Biochemist: What is the target, and where is its binding site?

Structural biologist: It is a putative RNA binding domain protein from a viral metagenome, possibly just one domain of it. The site spans a helical surface, nearby loops and part of a strand. All structures and binding outcomes here are computed predictions, not measurements.

Biochemist: The target sequence is: MPEKKVIPMFEVASSNIKAIGYHPGSLTLRIQFKAGGTYDYVGVAPAIFSAVMNSDSQGRFFFTKIKGKYECTKREDL

The starting nanobody, numbered sequentially along its chain, is: QVQLQESGGGLVQAGGSLRLSCAASGSISSKDFMGWYRQAPGKEREFVAGIIFSIPEFYADSVKGRFTISRDNAKNTVYLQMNSLKPEDTAVYYCAVHQARGSGADDDDYYEYVYWGQGTQVTVSS

This is the structural model for those sequences.
């Protein structure tokens, strides 16, 4: 079982993403999509977290800078 | 370029308090992730606390409720208030700034930067 950590989630203004959270100690970025599904991305530096949160479009940032670049786990236990 | 200078470390009895400061200069934005990390002898450097504009602060589980991170944007200074100190808090404490910057013309070309201070020793005696 993947380790369960409390990751604070922050709602964002995005057509595809409901909320984004981050756990700096484990470098884990959590993305909750509006269509459903919550995913953890590991090895994500704090600079990437700040960049996605400050971007003009979290969805576009995800597709161009995050998707496919980090090991990903779907969280069905949340 | 970013330069960081930690201060406020020292020797304290268990149960005591210390306040660390990290003065930052150079190309820094309140939107950058600033954090405190620590490294005890023989251990890897670990995250302690983090702060970024308009997002609630981050804490490692081991320090939550005892440590408080705060920021003075006018002075570009980040603080770590350390209460109820324990011998296991003994470490060199480092301030860090994590930046992502574009190449100037296109969001597809961005670079990640991490800047570290020189560290300040905190020793908690039993």
């Amino acid at each position: 079982m993947p380790e369960k950590k409390v990751i604070p989630m922050f709602e964002v203004a995005s057509s595809n993403i409901k909320a984004i959270g981050y756990h700096p100690g484990s470098l884990t970025l959590r993305i909750q999509f509006k269509a459903g599904g919550t995913y953890d991305y590991v090895g994500v530096a704090p600079a990437i977290f700040s960049a996605v949160m400050n971007s003009d479009s979290q969805g576009r940032f995800f597709f161009t800078k995050i998707k496919g670049k980090y090991e990903c786990t779907k969280r069905e236990d949340l | 370029q970013v330069q960081l200078q930690e201060s406020g470390g020292g020797l304290v009895q268990a149960g005591g308090s210390l306040r660390l400061s990290c003065a930052a200069s150079g190309s820094i934005s309140s939107k950058d992730f600033m954090g405190w990390y620590r490294q005890a002898p023989g251990k890897e450097r670990e995250f302690v606390a983090g702060i970024i504009f308009s997002i609630p602060e981050f804490y490692a589980d081991s320090v939550k409720g005892r440590f408080t991170i705060s920021r003075d944007n006018a002075k570009n200074t980040v603080y770590l208030q350390m209460n109820s100190l324990k011998p296991e808090d003994t470490a060199v404490y480092y301030c860090a700034v994590h930046q992502a910057r574009g190449s100037g013309a296109d969001d597809d070309d961005y670079y990640e930067y991490v800047y570290w201070g020189q560290g300040t020793q905190v020793t908690v005696s039993s």

What does F33Y+F58H+D107E do?

Structural biologist: In the binder, CDR1's F33 rests on target P24, P46 and F49. CDR2's F58 meets target F10, Y22, P24 and F49, and CDR3's D107 has a backbone hydrogen bond with target K65. The candidate ranks far lower than the start, with no reliable pose. Making both rings more polar may suit this hydrophobic patch poorly, but the mutations cannot be separated.

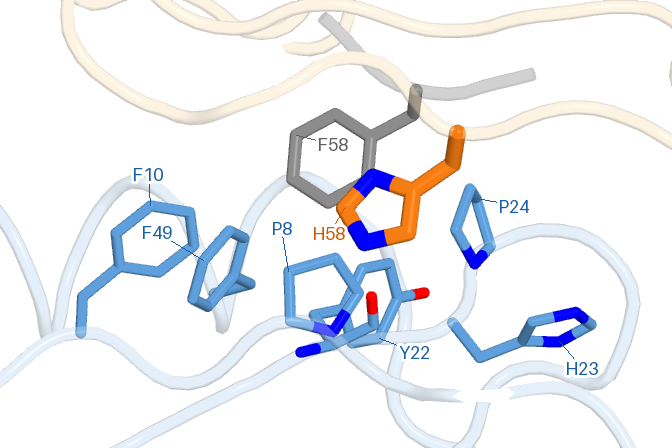
F58H near target F10, Y22, P24 and F49, with the old side chain gray, the new one orange and target residues blue. The close-ups each come from a single predicted structure, whose polar contacts are dashed; the text counts only contacts that most of the models share.

Biochemist: What about H98S in CDR3?

Structural biologist: H98 lies against target P46 and A47. The modelled interface deteriorates. Serine hydrogen-bonds to the A47 backbone but gives up P46, and other contacts shift, with binder E112 leaving target I48. The new bond probably cannot replace the ring's coverage.

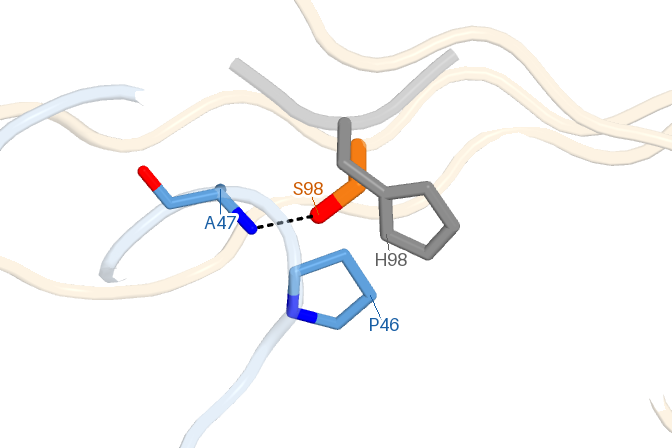
H98S beside target P46 and A47.

Biochemist: And E112L, also in CDR3?

Structural biologist: E112 leans on target I48. This candidate scores above the start and becomes the working design. Leucine keeps the same partner, and likely suits isoleucine better because it brings no charge to a nonpolar contact.

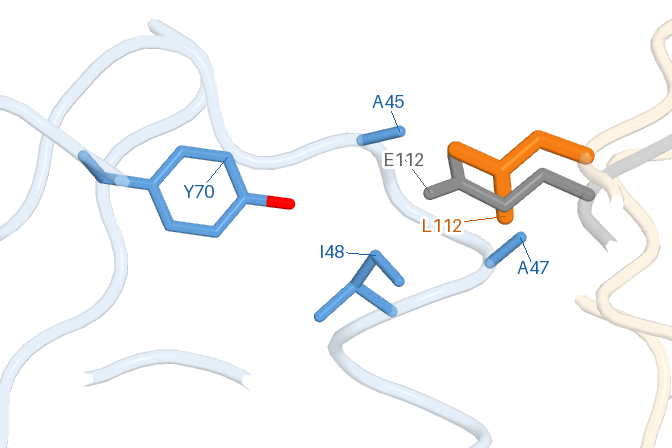
E112L with target A45, A47, I48 and Y70.

Biochemist: How does I52L fare in CDR2?

Structural biologist: I52 touches target S50. The candidate ranks about level with the working design, so it is not kept. Leucine also reaches target F49, with no evident predicted benefit.

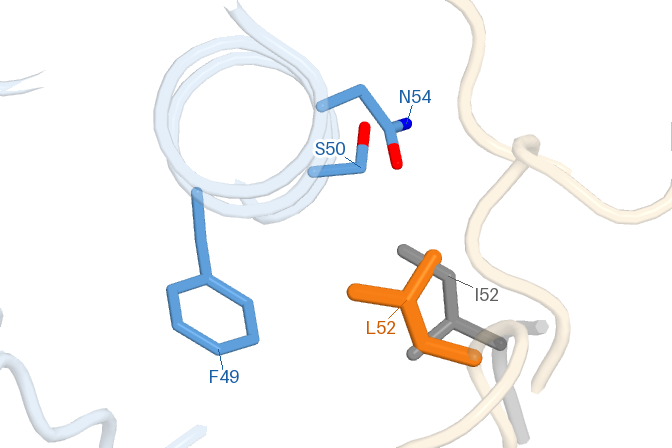
I52L near target F49, S50 and N54.

Biochemist: What happens with S54R?

Structural biologist: Binder S54, in CDR2, has no lasting contact with the target. The modelled interface is essentially unchanged, and serine stays. Arginine finds no steady partner either, which probably explains the indifference.

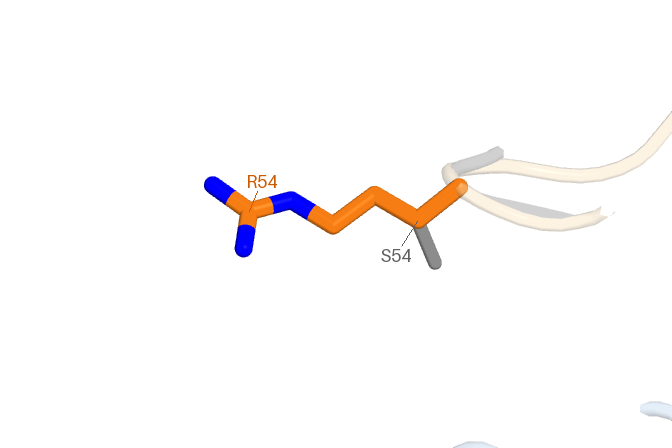
S54R, with no target residue close enough to be drawn.

Biochemist: And Q99S in CDR3?

Structural biologist: Q99 only grazes target A47. The candidate scores below the working design. Serine grazes A47 too, while binder A105 and Y110 gain contacts with target R60 and I48, respectively. These contacts do not explain the decline.

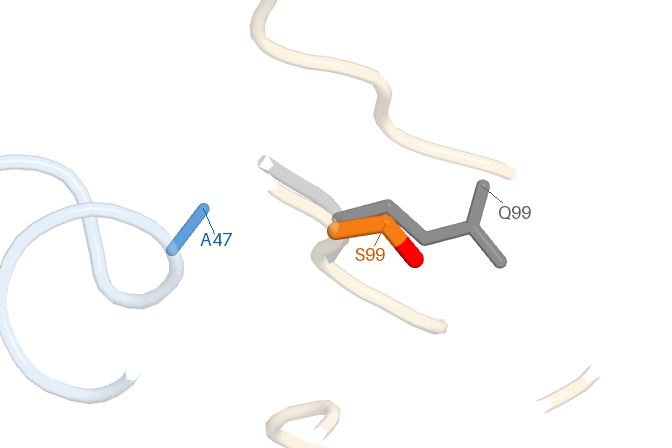
Q99S beside target A47.

Biochemist: What comes of I28V+I52L+S54R?

Structural biologist: Binder I28, in CDR1, and S54 have no steady partners, while I52 meets target S50. The ranking is about the same, and nothing is carried forward. L52 again adds target F49, while binder I55 loses target F49 and M53, so the changes may offset each other.

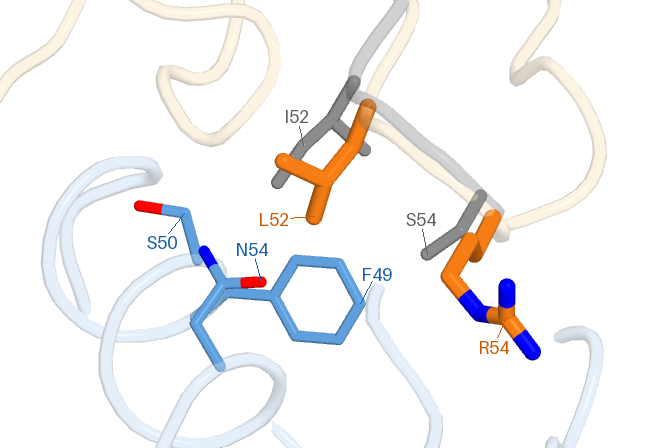
I52L and S54R, with target F49, S50 and N54.

Biochemist: How about F33S+P56L+L112V?

Structural biologist: In the working design, F33 covers target P24 and P46, CDR2's P56 meets target F10, and L112 meets target I48. The modelled interface deteriorates sharply, leaving the pose uncertain. Losing the ring and shortening residue 112 could both remove nonpolar contact, though no mutation is isolated.

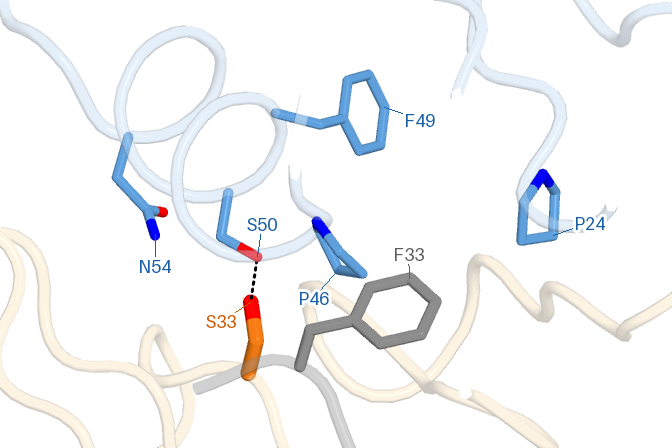
F33S with target P24, P46, F49 and S50.

Biochemist: What does I52L+P56I+D109Y give?

Structural biologist: I52 contacts target S50, P56 contacts target F10, and CDR3's D109 brushes target K65. It scores far below the working design. The new residues keep those partners, and L52 adds target F49. Binder I55 loses target F10, F49 and M53, while binder F53 gains target M53 and N54. CDR2 seems to settle differently, but the cause of the drop is unclear.

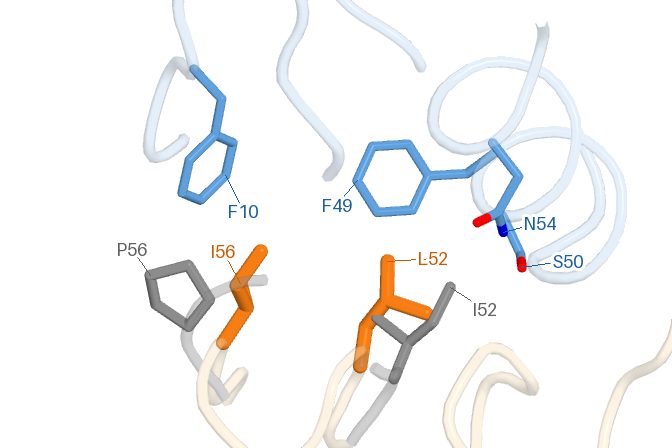
I52L and P56I near target F10, F49, S50 and N54.

Biochemist: And I55R in CDR2?

Structural biologist: I55 nestles among target F10, F49 and M53. The candidate ranks lower. Arginine still touches M53 and hydrogen-bonds to its backbone, but leaves both phenylalanines. A charged side chain is probably a poor match for that oily cluster.

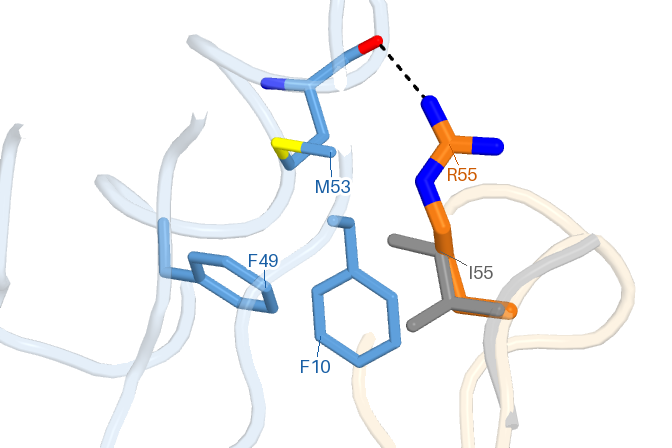
I55R with target F10, F49 and M53.

Biochemist: What is the effect of F33D?

Structural biologist: F33 sits against target P24 and P46. The candidate scores far below the working design and has no dependable pose. Aspartate removes a broad nonpolar face and would put a charge beside prolines that offer it no partner, which likely accounts for the loss.

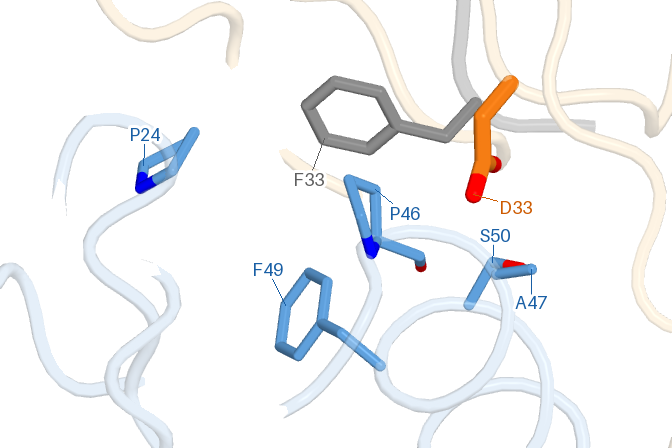
F33D laid onto the working design's pose, near target P24, P46 and F49.

Biochemist: And F33T?

Structural biologist: It replaces the same ring over those two target prolines. The modelled interface deteriorates severely, again without a trustworthy pose. Threonine is neutral, so charge cannot be the whole problem. The ring's size and hydrophobicity both seem to matter.

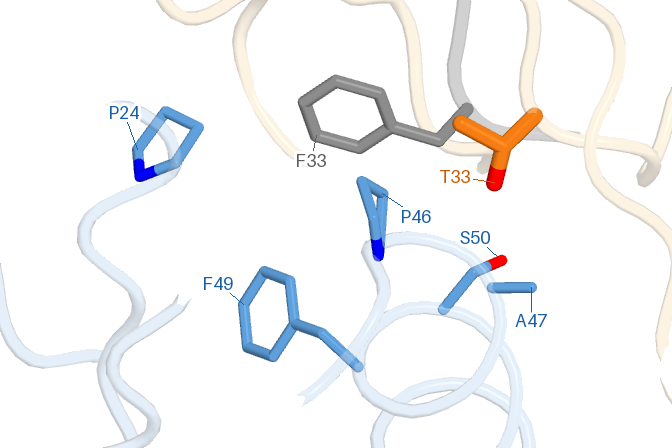
F33T near target P24, P46 and F49.

Biochemist: How does I55K+P56R+D108E do?

Structural biologist: I55 touches target F10, F49 and M53, P56 touches F10, and CDR3's D108 skims target K65. The candidate ranks much lower. K55 has no stable contact, R56 stays on F10, E108 makes a backbone hydrogen bond with K65, and binder F53 gains target N54. Positive charge beside the hydrophobic cluster is a plausible cause, consistent with I55R but not isolated here.

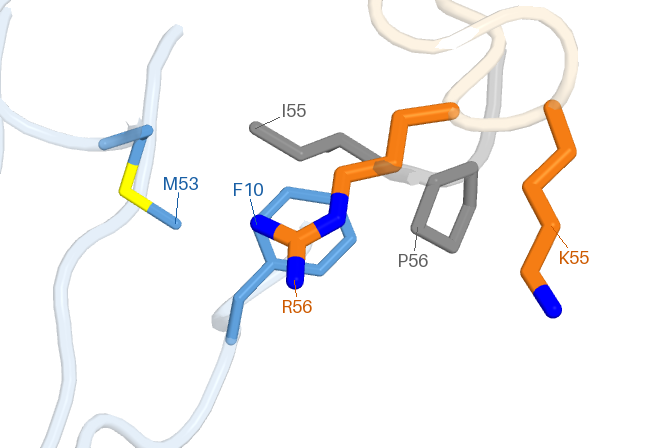
I55K and P56R near target F10 and M53, with the old binder laid onto the new pose.

Biochemist: What about A100M in CDR3?

Structural biologist: A100 sits against target A47. The candidate scores well below the working design, a large drop with no credible pose. Two alanines can approach very closely, so there may be no room for methionine.

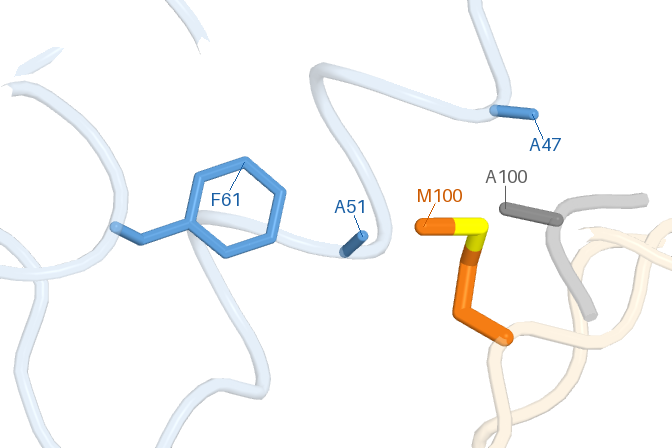
A100M with target A47, A51 and F61.

Biochemist: And K31I in CDR1?

Structural biologist: K31 lies along target N54. The modelled interface deteriorates greatly, and the binder cannot be placed with confidence. A branched hydrophobe may suit this polar spot less than flexible lysine, or may disturb the loop. That one contact does little to explain so large a loss.

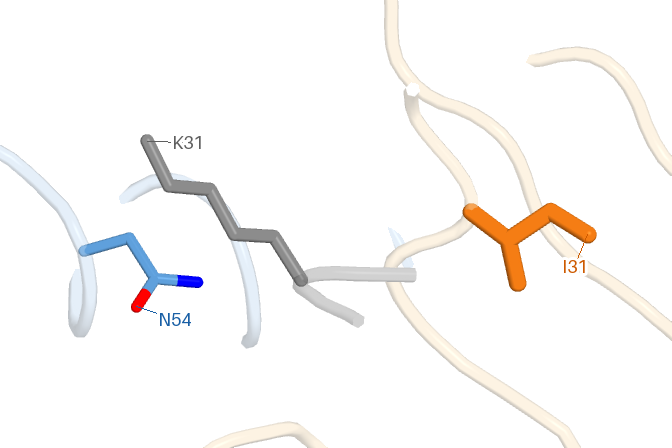
K31I laid onto the working design's pose, beside target N54.

Biochemist: What follows from Q99L+D108E+D109H?

Structural biologist: All three positions are marginal, with Q99 just reaching target A47 and both aspartates just reaching target K65. The candidate ranks far lower. L99 and E108 keep their faint contacts, while H109 has none that persists. So small a change hardly explains the result, though CDR3's shape or its charge near K65 might matter.

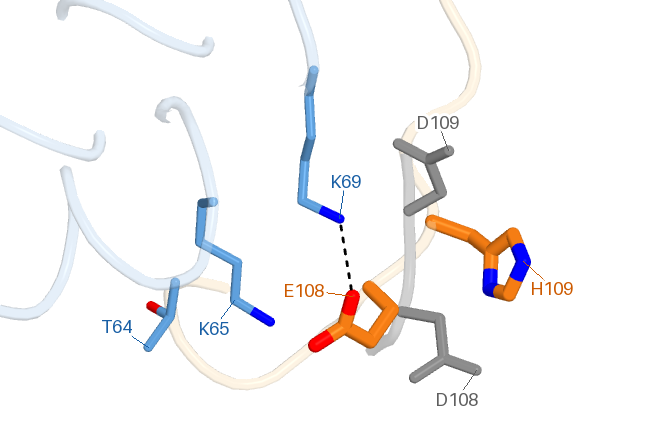
D108E and D109H near target T64, K65 and K69, with the old binder laid onto the new pose.

Biochemist: And F33Q+D109W+Y110S?

Structural biologist: F33 covers target P24 and P46, D109 brushes target K65, and CDR3's Y110 rests on target A51 and F61. It scores far below the working design, and no convincing pose emerges. Two contacting rings disappear at once. The single mutations at 33 suggest that losing that ring could suffice, so we learn little about the other positions.

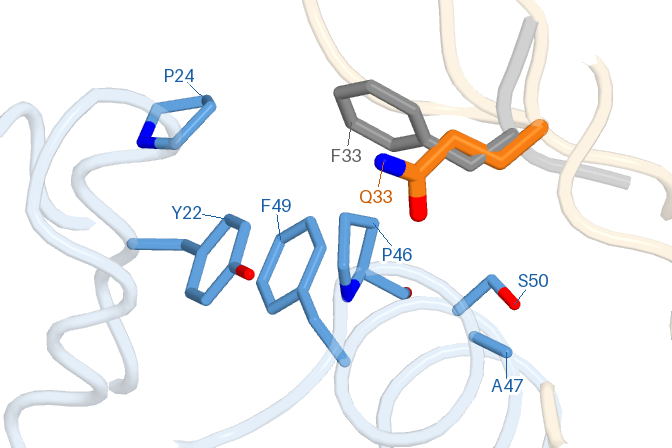
F33Q laid onto the working design's pose, near target Y22, P24, P46 and F49.

Biochemist: What does I52M+F53N+P56I do in CDR2?

Structural biologist: I52 touches target S50, binder F53 has no steady partner, and P56 touches target F10. The modelled interface improves, making this the working design. M52 spans target F49, S50 and M53, binder N53 hydrogen-bonds to target N54, and I56 keeps F10. Binder I55 loses F10, F49 and M53, so methionine may be taking over part of its job. The gain belongs to the set, especially as P56I also appeared in a much lower-ranked candidate.

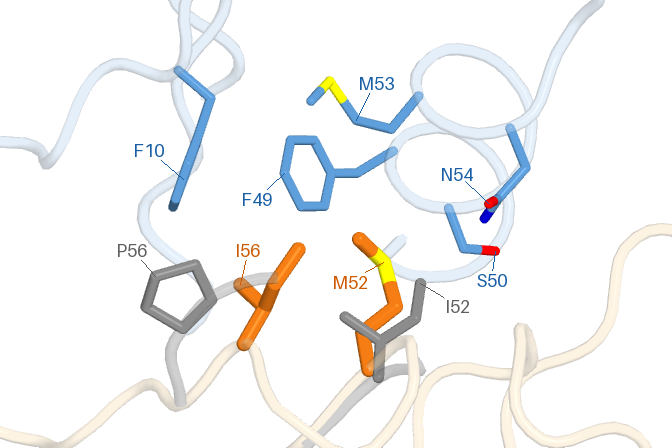
I52M and P56I with target F10, F49, S50, M53 and N54.

Biochemist: And N53L?

Structural biologist: Binder N53 holds that hydrogen bond to target N54. The candidate ranks lower than the working design. Leucine only skims N54 and cannot hydrogen-bond through its side chain, which suggests that the amide contributes.

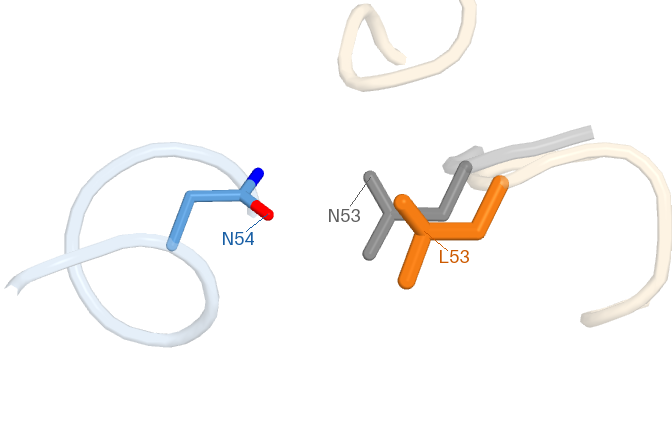
N53L beside target N54.

Biochemist: Which design is best overall?

Structural biologist: The one carrying I52M+F53N+P56I+E112L. It ranks far higher than the start, and its interface is predicted with confidence. Its sequence is: QVQLQESGGGLVQAGGSLRLSCAASGSISSKDFMGWYRQAPGKEREFVAGIMNSIIEFYADSVKGRFTISRDNAKNTVYLQMNSLKPEDTAVYYCAVHQARGSGADDDDYYLYVYWGQGTQVTVSS

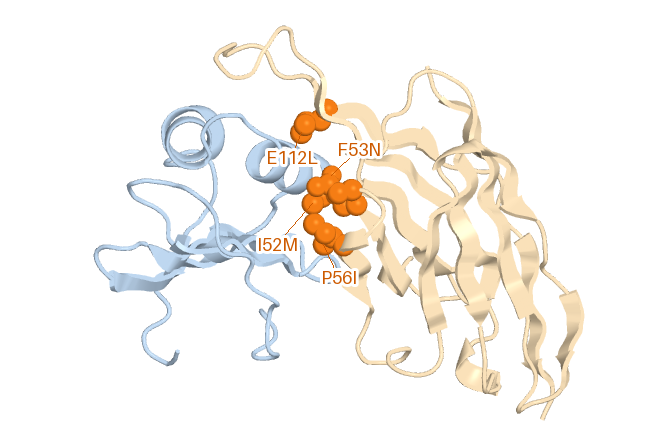
The whole final complex, with the target pale blue, the binder pale orange and the side chains that differ from the start as orange spheres.

Biochemist: So what does this target want from a binder?

Structural biologist: The predictions favor nonpolar cover for the patch around target Y22, P24, P46 and F49. Binder F33 has the strongest support there, while F58 and framework F47 also make contact but were never changed alone. Binder M52 and I56 extend the cover to target M53 and F10, a pairing supported only together with binder N53.

At target P46 and A47, the predictions favor the ring of H98 and a small residue at binder position 100. Target I48 is better matched by leucine than glutamate at 112, and binder Y110 rests on target F61. Polar groups suit the edges, with binder K31 and N53 at target N54, and D108 making a backbone hydrogen bond with target K65.

They argue against small or charged replacements for F33, positive charge at 55, bulk at 100, isoleucine at 31 and serine at 98 or 99. Above all, they disfavor giving up a well-fitted nonpolar contact for a lone hydrogen bond.